A surface that mixes exposed aromatic rings, open loop backbone and charged side chains poses a chemical problem: a binder must cover the greasy parts without stranding polar groups away from water. The site studied here, on deoxyuridine 5'-triphosphate nucleotidohydrolase from Buchnera aphidicola, was such a surface. All structures and binding outcomes were computed, with nothing measured.

Target sequence: MCKKSIINLKILDIHRYSIFPLFLHRIHGVVGLYLRTCLNKEILCISPNCSKLLSTGISLRGFDIVPSDIQYLLLPRSGLGYTKNIVFGNFIEHIKTLYEGELKLSIWNRGKLNFYLNPGEIIAHLVFISYLNIKVNFIF

Starting antibody Fv: VH: EVQLVESGGGLIQPGGSLRLSCAASGLTSNNVGWSWVRQAPGKGLEWVSVLNEMGDTYYAGSVKGRFTISRDNSKNTLYLQMNSLRAEDTAVYYCARISTTPLSIVWGQGTTVTVSS VL: DIQMTQSPSSLSASVGDRVTITCRASQSIGKFLNWYQQKPGKAPKLLIYAASSLQSGVPSRFSGSGSGTDFTLTISSLQPEDFATYYCQQNKIGQEPTFGPGTKVDIK

Co-folded model of the target and the binder:
Amino acid sequence: MCKKSIINLKILDIHRYSIFPLFLHRIHGVVGLYLRTCLNKEILCISPNCSKLLSTGISLRGFDIVPSDIQYLLLPRSGLGYTKNIVFGNFIEHIKTLYEGELKLSIWNRGKLNFYLNPGEIIAHLVFISYLNIKVNFIF
Amino acid sequence: EVQLVESGGGLIQPGGSLRLSCAASGLTSNNVGWSWVRQAPGKGLEWVSVLNEMGDTYYAGSVKGRFTISRDNSKNTLYLQMNSLRAEDTAVYYCARISTTPLSIVWGQGTTVTVSS
Amino acid sequence: DIQMTQSPSSLSASVGDRVTITCRASQSIGKFLNWYQQKPGKAPKLLIYAASSLQSGVPSRFSGSGSGTDFTLTISSLQPEDFATYYCQQNKIGQEPTFGPGTKVDIK
Repeated sequence: MCKKSIINLKILDIHRYSIFPLFLHRIHGVVGLYLRTCLNKEILCISPNCSKLLSTGISLRGFDIVPSDIQYLLLPRSGLGYTKNIVFGNFIEHIKTLYEGELKLSIWNRGKLNFYLNPGEIIAHLVFISYLNIKVNFIF
Repeated sequence: EVQLVESGGGLIQPGGSLRLSCAASGLTSNNVGWSWVRQAPGKGLEWVSVLNEMGDTYYAGSVKGRFTISRDNSKNTLYLQMNSLRAEDTAVYYCARISTTPLSIVWGQGTTVTVSS
Repeated sequence: DIQMTQSPSSLSASVGDRVTITCRASQSIGKFLNWYQQKPGKAPKLLIYAASSLQSGVPSRFSGSGSGTDFTLTISSLQPEDFATYYCQQNKIGQEPTFGPGTKVDIK
């Protein structure tokens, strides 16, 4: 039997995703998709101690073939915390398979400088993970 | 205004190697995507490689394992290292720079690679 | 791989004519289709992205339509500078980009 799973993604802002080649990336066996901000034509500024809920222009529509062991993680772009003092709210979301809606990322600027995002800039990646089926045995 | 100039093309024997360069001038940013696209004589366009804003690299199946895309941000230059060249790699090679602010693609003039004995 | 075909392979037209070029994908690509113009000895130029969105600086006589597998580029009133070869290109997420074989538009 073929073991392919089909993921249905709806593009809510096609203009941001139409020109750039959007490959699924594979890093150490992890498959993911970079997500971009869906802002108007202006640079987004997040002032110190302010937070923003960012849209990605993509929504999940579930699987055509339902895998029992695949989950989603929505992860912020790496380096934002360390280099830009960006704190991610509940940004690491273990997205349930029944979730429908636009993928959004919560960003809090803990730093003392303005944080800037250009329209269409990569802000996150959606990764697909499998989980372990384990039994826990407590010993005394 | 960003301008791209390719160089490094030439005549090479099968199995040989060449390194193409694509130098950018004008307004520069490191937060851009890069691509190589080629066109064999009298033929259409064929995608070769992409280097995205995050530094990830992607290759067409016909060149994977033989070609390597890279960049040097200090020189605003994109490279294509081409190894184990074949006759079917004969083409004009264009570089392209892709920006989101504003949304645009800038192309170079092309550099010619000829692979023959 | 997604194969792209174009029709016609070439055409002759006069200034002022309405020109229609079609592009077909071997599987659904949604609206992930771009159109490029290429003049002899020059690099390609992006005309249309997302099937129907006009790139900045491209004249409004160019328009695109279609979704799924069938797409059309239309030039409403051909101008002297429009004599070129036109390529469609799919950019479906997760797939290698591929170009159509091109349509050459020549003077009558």

Numbering is sequential along each chain, and binder residues are marked heavy or light. The starting design served as the first lead, and each trial was built on the current lead and compared with it.

## Trial 1: heavy 52, light 94

Given heavy Asn52Gln and light Gly94Asn, the binder was predicted to bind better. Heavy Asn52 had only grazed target Tyr34, whereas the longer glutamine packed against target Phe23 and Tyr34 and hydrogen-bonded to the Phe23 backbone. Light Asn94 kept glycine's backbone bond with target Leu22 and added packing and a hydrogen bond at target Leu24. Both amides plausibly suited the exposed loop backbone, and both were carried forward.

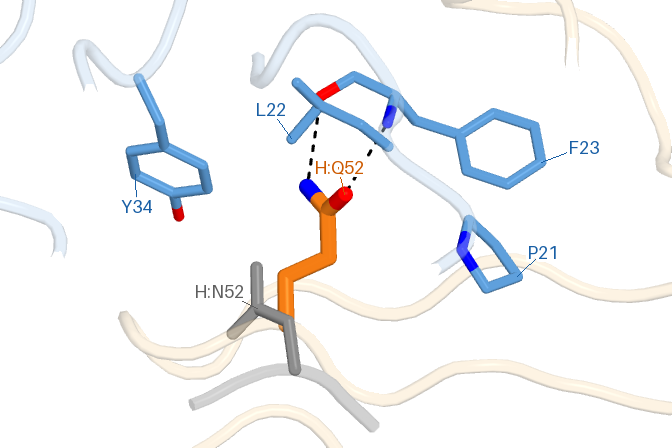
Heavy Asn52Gln, with the old side chain gray, the new one orange, and target Phe23 and Tyr34 blue. Each close-up shows one of several predicted models, with close polar atoms joined by dashes; a bond that most other predictions lack is treated as absent in the text.

## Trial 2: heavy 33, light 50

The heavy Gly33Tyr and light Ala50Thr variant was predicted to bind worse. The tyrosine reached target Phe20 and Pro21, where glycine had made little contact, and the threonine added hydrogen bonds to target His15 and Ser18. However, heavy Gln52 lost target Phe23, suggesting that the new contacts displaced existing ones.

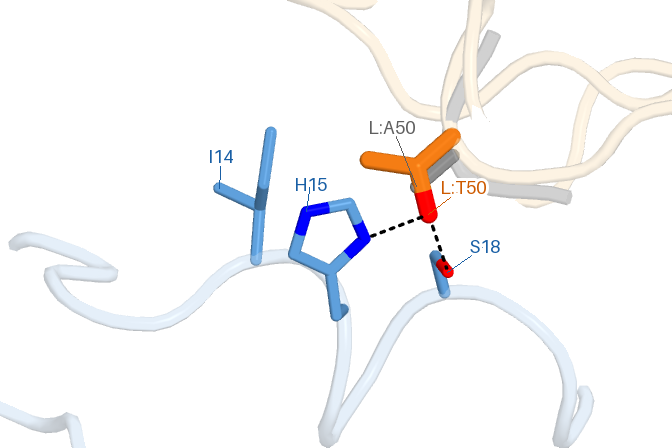
Light Ala50Thr beside target Ile14, His15 and Ser18.

## Trial 3: heavy 98, light 94

With heavy Ile98Leu and light Asn94Met, predicted affinity fell sharply. The isoleucine had rested against target Phe20, and the asparagine had made a hydrogen bond to the target Leu24 backbone that methionine was ill equipped to replace. The complex could not be modelled reliably, so the cause remained uncertain.

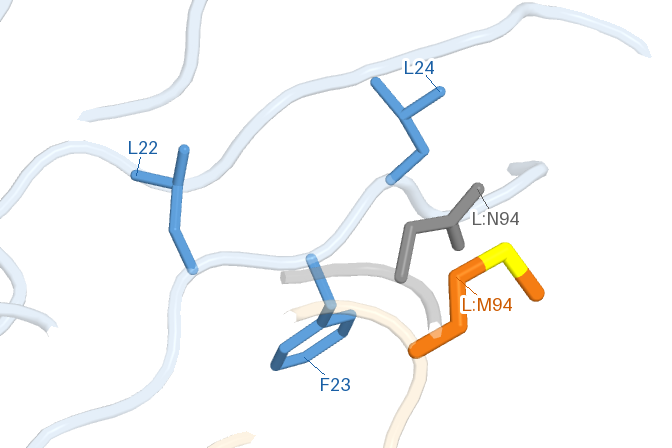
Light Asn94Met with target Leu22, Phe23 and Leu24.

## Trial 4: heavy 33 and 34

Carrying heavy Gly33Ser and Trp34Pro, the binder was expected to bind much as before. Both original residues had merely brushed target Phe20. The serine stayed marginal and the proline made no lasting contact, so there was apparently little to lose at the interface. Neither was kept.

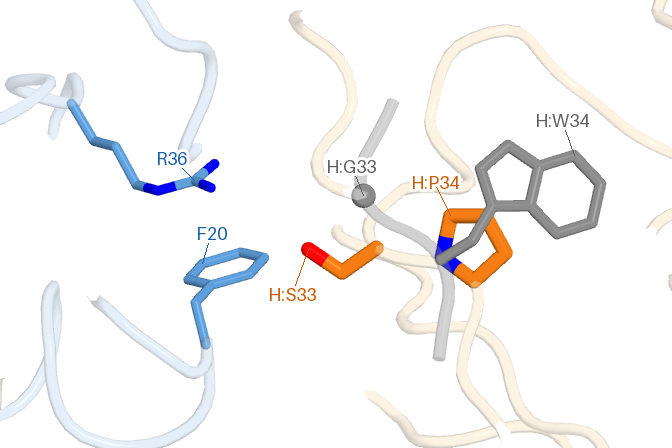
Heavy Gly33Ser and Trp34Pro with target Phe20 and Arg36.

## Trial 5: heavy 53, light 50

Given heavy Glu53Trp and light Ala50Leu, the binder was predicted to bind far worse. The glutamate had formed a salt bridge with target Arg36, and the alanine had sat against target Ile14. The added bulk may have caused crowding, but no trustworthy model of the complex emerged to show it.

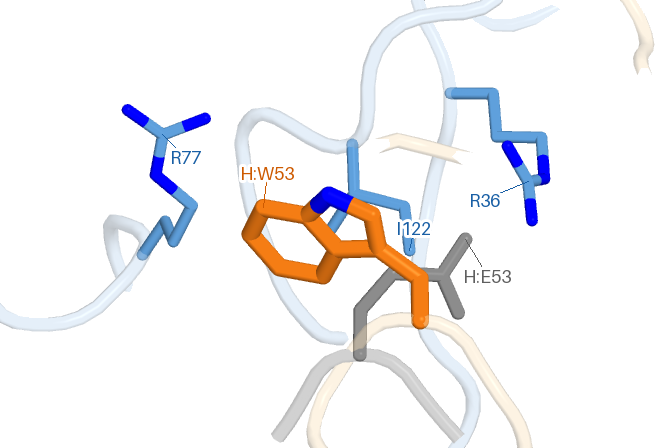
Heavy Glu53Trp with target Arg36, Arg77 and Ile122.

## Trial 6: heavy 100

The heavy Thr100Ile variant was expected to bind worse. Threonine had lain against target Asn118, while isoleucine met target Phe20 and Gly120 instead. Heavy Ser35 and Gln52 lost contacts with the target loop, so the greasier side chain may have disturbed the surrounding fit.

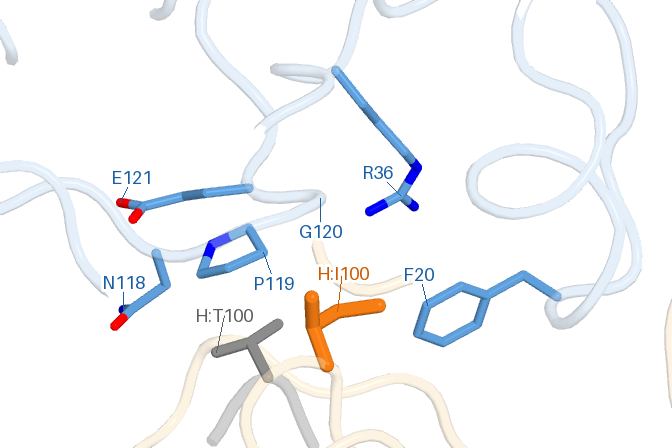
Heavy Thr100Ile near target Phe20, Asn118 and Gly120.

## Trial 7: heavy 56, light 53

With heavy Asp56Gln and light Ser53Gly, predicted affinity was roughly maintained. The glutamine preserved the hydrogen bond to target Tyr34 and also reached target His25. The glycine gave up a bond to target His15, but light Gln55 and the heavy Leu103 backbone supplied new ones, perhaps compensating. The current lead stayed unchanged.

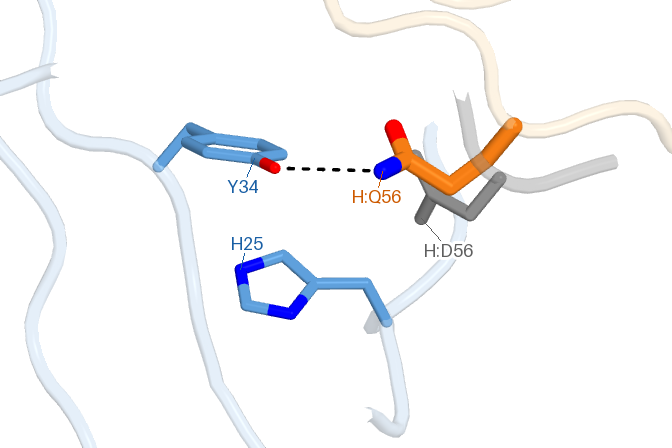
Heavy Asp56Gln beside target His25 and Tyr34.

## Trial 8: light 32 and 53

Carrying light Phe32Tyr and Ser53Arg, the binder was expected to bind less readily. The phenylalanine had covered target Ile11, Ile14, Tyr17 and Ser18, but tyrosine retained only Ile14 and Ser18. The arginine still hydrogen-bonded to target His15. A hydroxyl may have suited the largely nonpolar patch poorly, although neither replacement was tested alone.

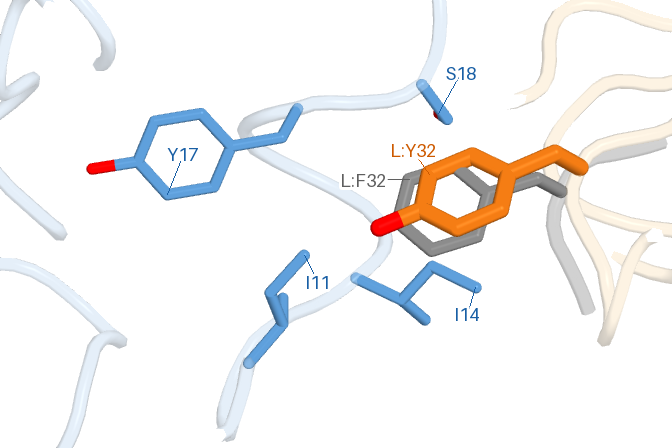
Light Phe32Tyr with target Ile11, Ile14, Tyr17 and Ser18.

## Trial 9: heavy 52, light 94

Given heavy Gln52Tyr and light Asn94Gln, the binder was predicted to bind worse. Light Gln94 preserved the bonds to the target backbone at Leu22 and Leu24. Heavy Tyr52, however, traded target Phe23 and Tyr34 for Phe20 and the Pro21 backbone, possibly because a rigid ring could not follow glutamine's path.

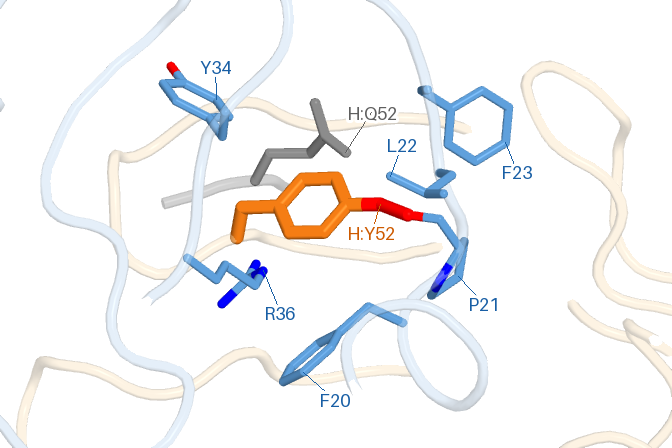
Heavy Gln52Tyr among target Phe20, Pro21, Phe23 and Tyr34.

## Trial 10: heavy 58 and 97

The heavy Tyr58Ser and Arg97Lys variant was expected to bind far worse. The tyrosine had packed against target Phe23 and bonded to the target Leu24 backbone, while the arginine had only skimmed target Phe20. Neither new residue held a steady contact. Serine was presumably too short to reach the loop, though the lysine may also have contributed.

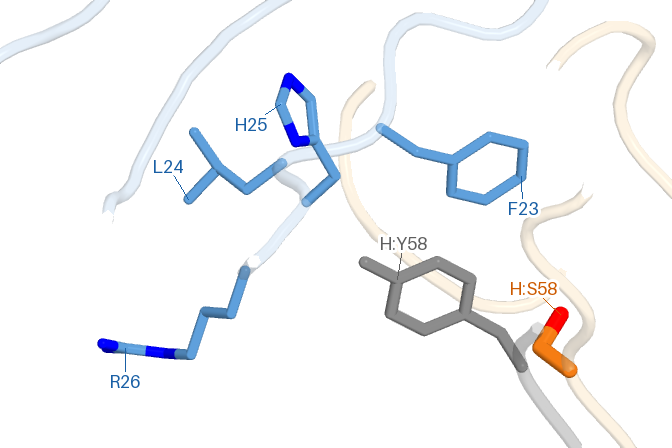
Heavy Tyr58Ser with target Phe23 and Leu24.

## Trial 11: heavy 56, light 50

With heavy Asp56Asn and light Ala50Pro, computed affinity stayed about level. The asparagine lost aspartate's hydrogen bond to target Tyr34, while the compact proline kept target Ile14 and added His15. These effects may have been small or may have cancelled, and neither replacement was retained.

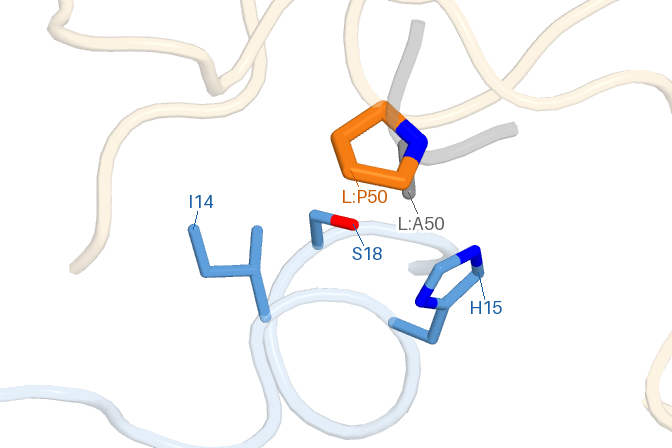
Light Ala50Pro beside target Ile14, His15 and Ser18.

## Trial 12: light 94

Carrying light Asn94Thr, the binder was expected to bind less readily. Threonine kept the backbone bond with target Leu22 and still touched target Leu24, but lost the hydrogen bond to that residue's backbone. This lone replacement suggested that the amide's reach mattered beyond simple packing.

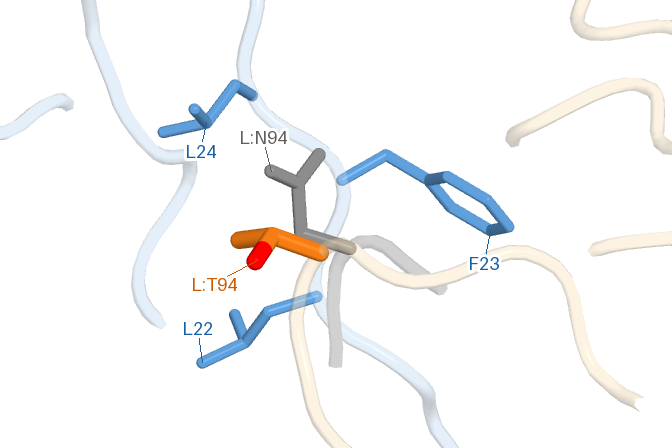
Light Asn94Thr with target Leu22, Phe23 and Leu24.

## Trial 13: heavy 58

Given heavy Tyr58Arg, the binder was predicted to bind better. Like tyrosine, arginine lay against target Phe23 and hydrogen-bonded to the target Leu24 backbone, tasks suited to its long stem and polar tip. The unchanged contacts did not explain the gain. This variant became the current lead.

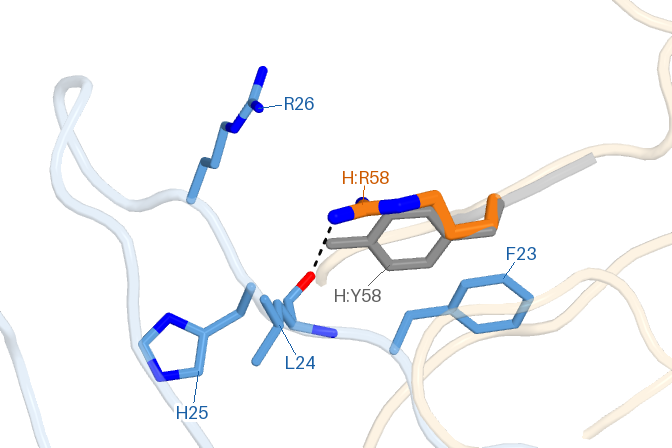
Heavy Tyr58Arg with target Phe23 and Leu24.

## Trial 14: light 31 and 32

The light Lys31Met and Phe32His variant was expected to bind far worse. Methionine settled against target Ile14, which lysine had hardly reached. Histidine, though, lost target Ile11 and Ile14 and only grazed Tyr17 and Ser18. Its smaller, more polar ring plausibly covered this patch poorly, but the pairing left the cause unproven.

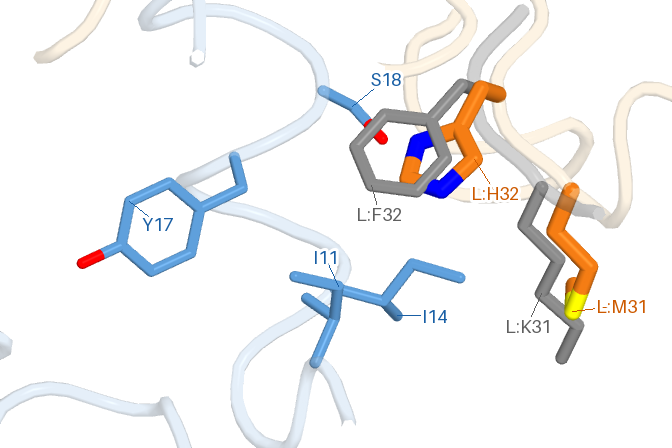
Light Lys31Met and Phe32His with target Ile11, Ile14, Tyr17 and Ser18.

## Trial 15: heavy 35, light 34

With heavy Ser35Tyr and light Asn34Phe, predicted affinity dropped steeply. The tyrosine met target Pro21 where serine had met Phe20. The phenylalanine packed against target Ser18 and Ile19 but lost asparagine's bond to the Ser18 backbone. The large rings may have crowded the interface and left a backbone group unpaired.

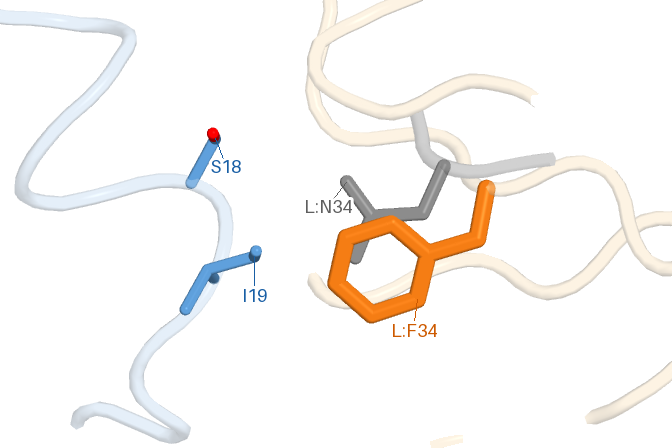
Light Asn34Phe beside target Ser18 and Ile19.

## Trial 16: heavy 52

Carrying heavy Gln52Thr, the binder was expected to bind far less readily. Threonine touched target Phe20 but lost glutamine's packing against target Phe23 and Tyr34, along with its bond to the Phe23 backbone. Polarity alone seemed insufficient here without length and flexibility.

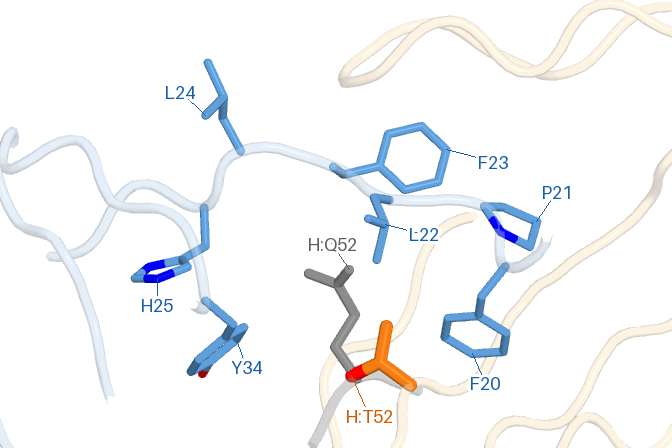
Heavy Gln52Thr among target Phe20, Phe23 and Tyr34.

## Trial 17: heavy 53, light 53

Given heavy Glu53Ile and light Ser53Gly, the binder was predicted to bind better. Isoleucine surrendered the salt bridge to target Arg36, kept target Ile122 and added packing against target Tyr34. Glycine again lost the bond to target His15, while heavy Ser29 gained contact with target Glu121.

A salt bridge must repay the cost of stripping water from its charges, so moderate nonpolar bulk may have served better, where tryptophan had perhaps been too large. Neither replacement was isolated, and both were kept.

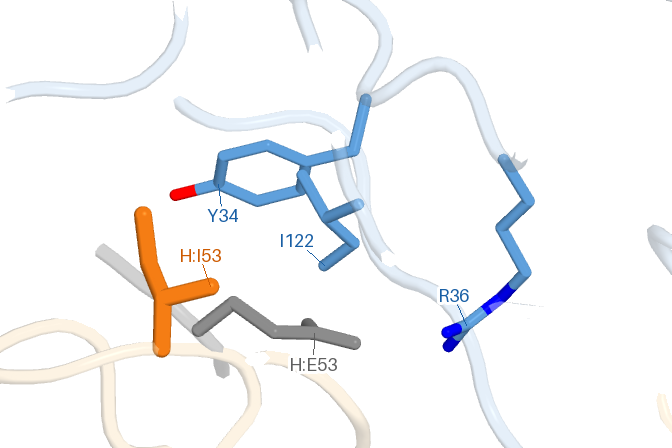
Heavy Glu53Ile with target Tyr34, Arg36 and Ile122.

## What the predictions favored

The best design came from trial 17 and combined heavy Asn52Gln, Glu53Ile and Tyr58Arg with light Ser53Gly and Gly94Asn. It was predicted to bind far better than the starting design, with a confidently modelled interface.

Final sequence: VH: EVQLVESGGGLIQPGGSLRLSCAASGLTSNNVGWSWVRQAPGKGLEWVSVLQIMGDTRYAGSVKGRFTISRDNSKNTLYLQMNSLRAEDTAVYYCARISTTPLSIVWGQGTTVTVSS VL: DIQMTQSPSSLSASVGDRVTITCRASQSIGKFLNWYQQKPGKAPKLLIYAASGLQSGVPSRFSGSGSGTDFTLTISSLQPEDFATYYCQQNKINQEPTFGPGTKVDIK

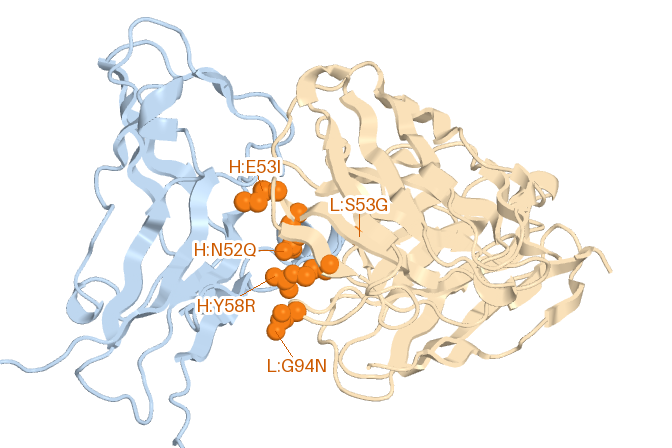
The final complex, with the target pale blue, the binder pale orange and side chains that differ from the start as orange spheres.

The predictions favored a binder that covered the target's side chains from Ser18 to Leu24 while hydrogen-bonding to their backbone. That called for polar groups with enough reach: glutamine at heavy 52, arginine at heavy 58 and asparagine at light 94. Light Asn34 and Asn91 held the target Ser18 backbone at the other end of this stretch.

Nonpolar packing completed the preferred interface, with light Phe32 across target Ile11, Ile14 and Tyr17, heavy Ile98 against target Phe20, and heavy Ile53 against target Tyr34 and Ile122. The hydrogen bonds from heavy 56 and light 53 appeared dispensable, as did the salt bridge to target Arg36.

Single replacements argued against threonine at heavy 52 or light 94 and against isoleucine at heavy 100. Paired replacements warned, less directly, against a short side chain at heavy 58, a more polar ring at light 32, and large aromatic residues at heavy 33, 35, 52 or 53 or at light 34.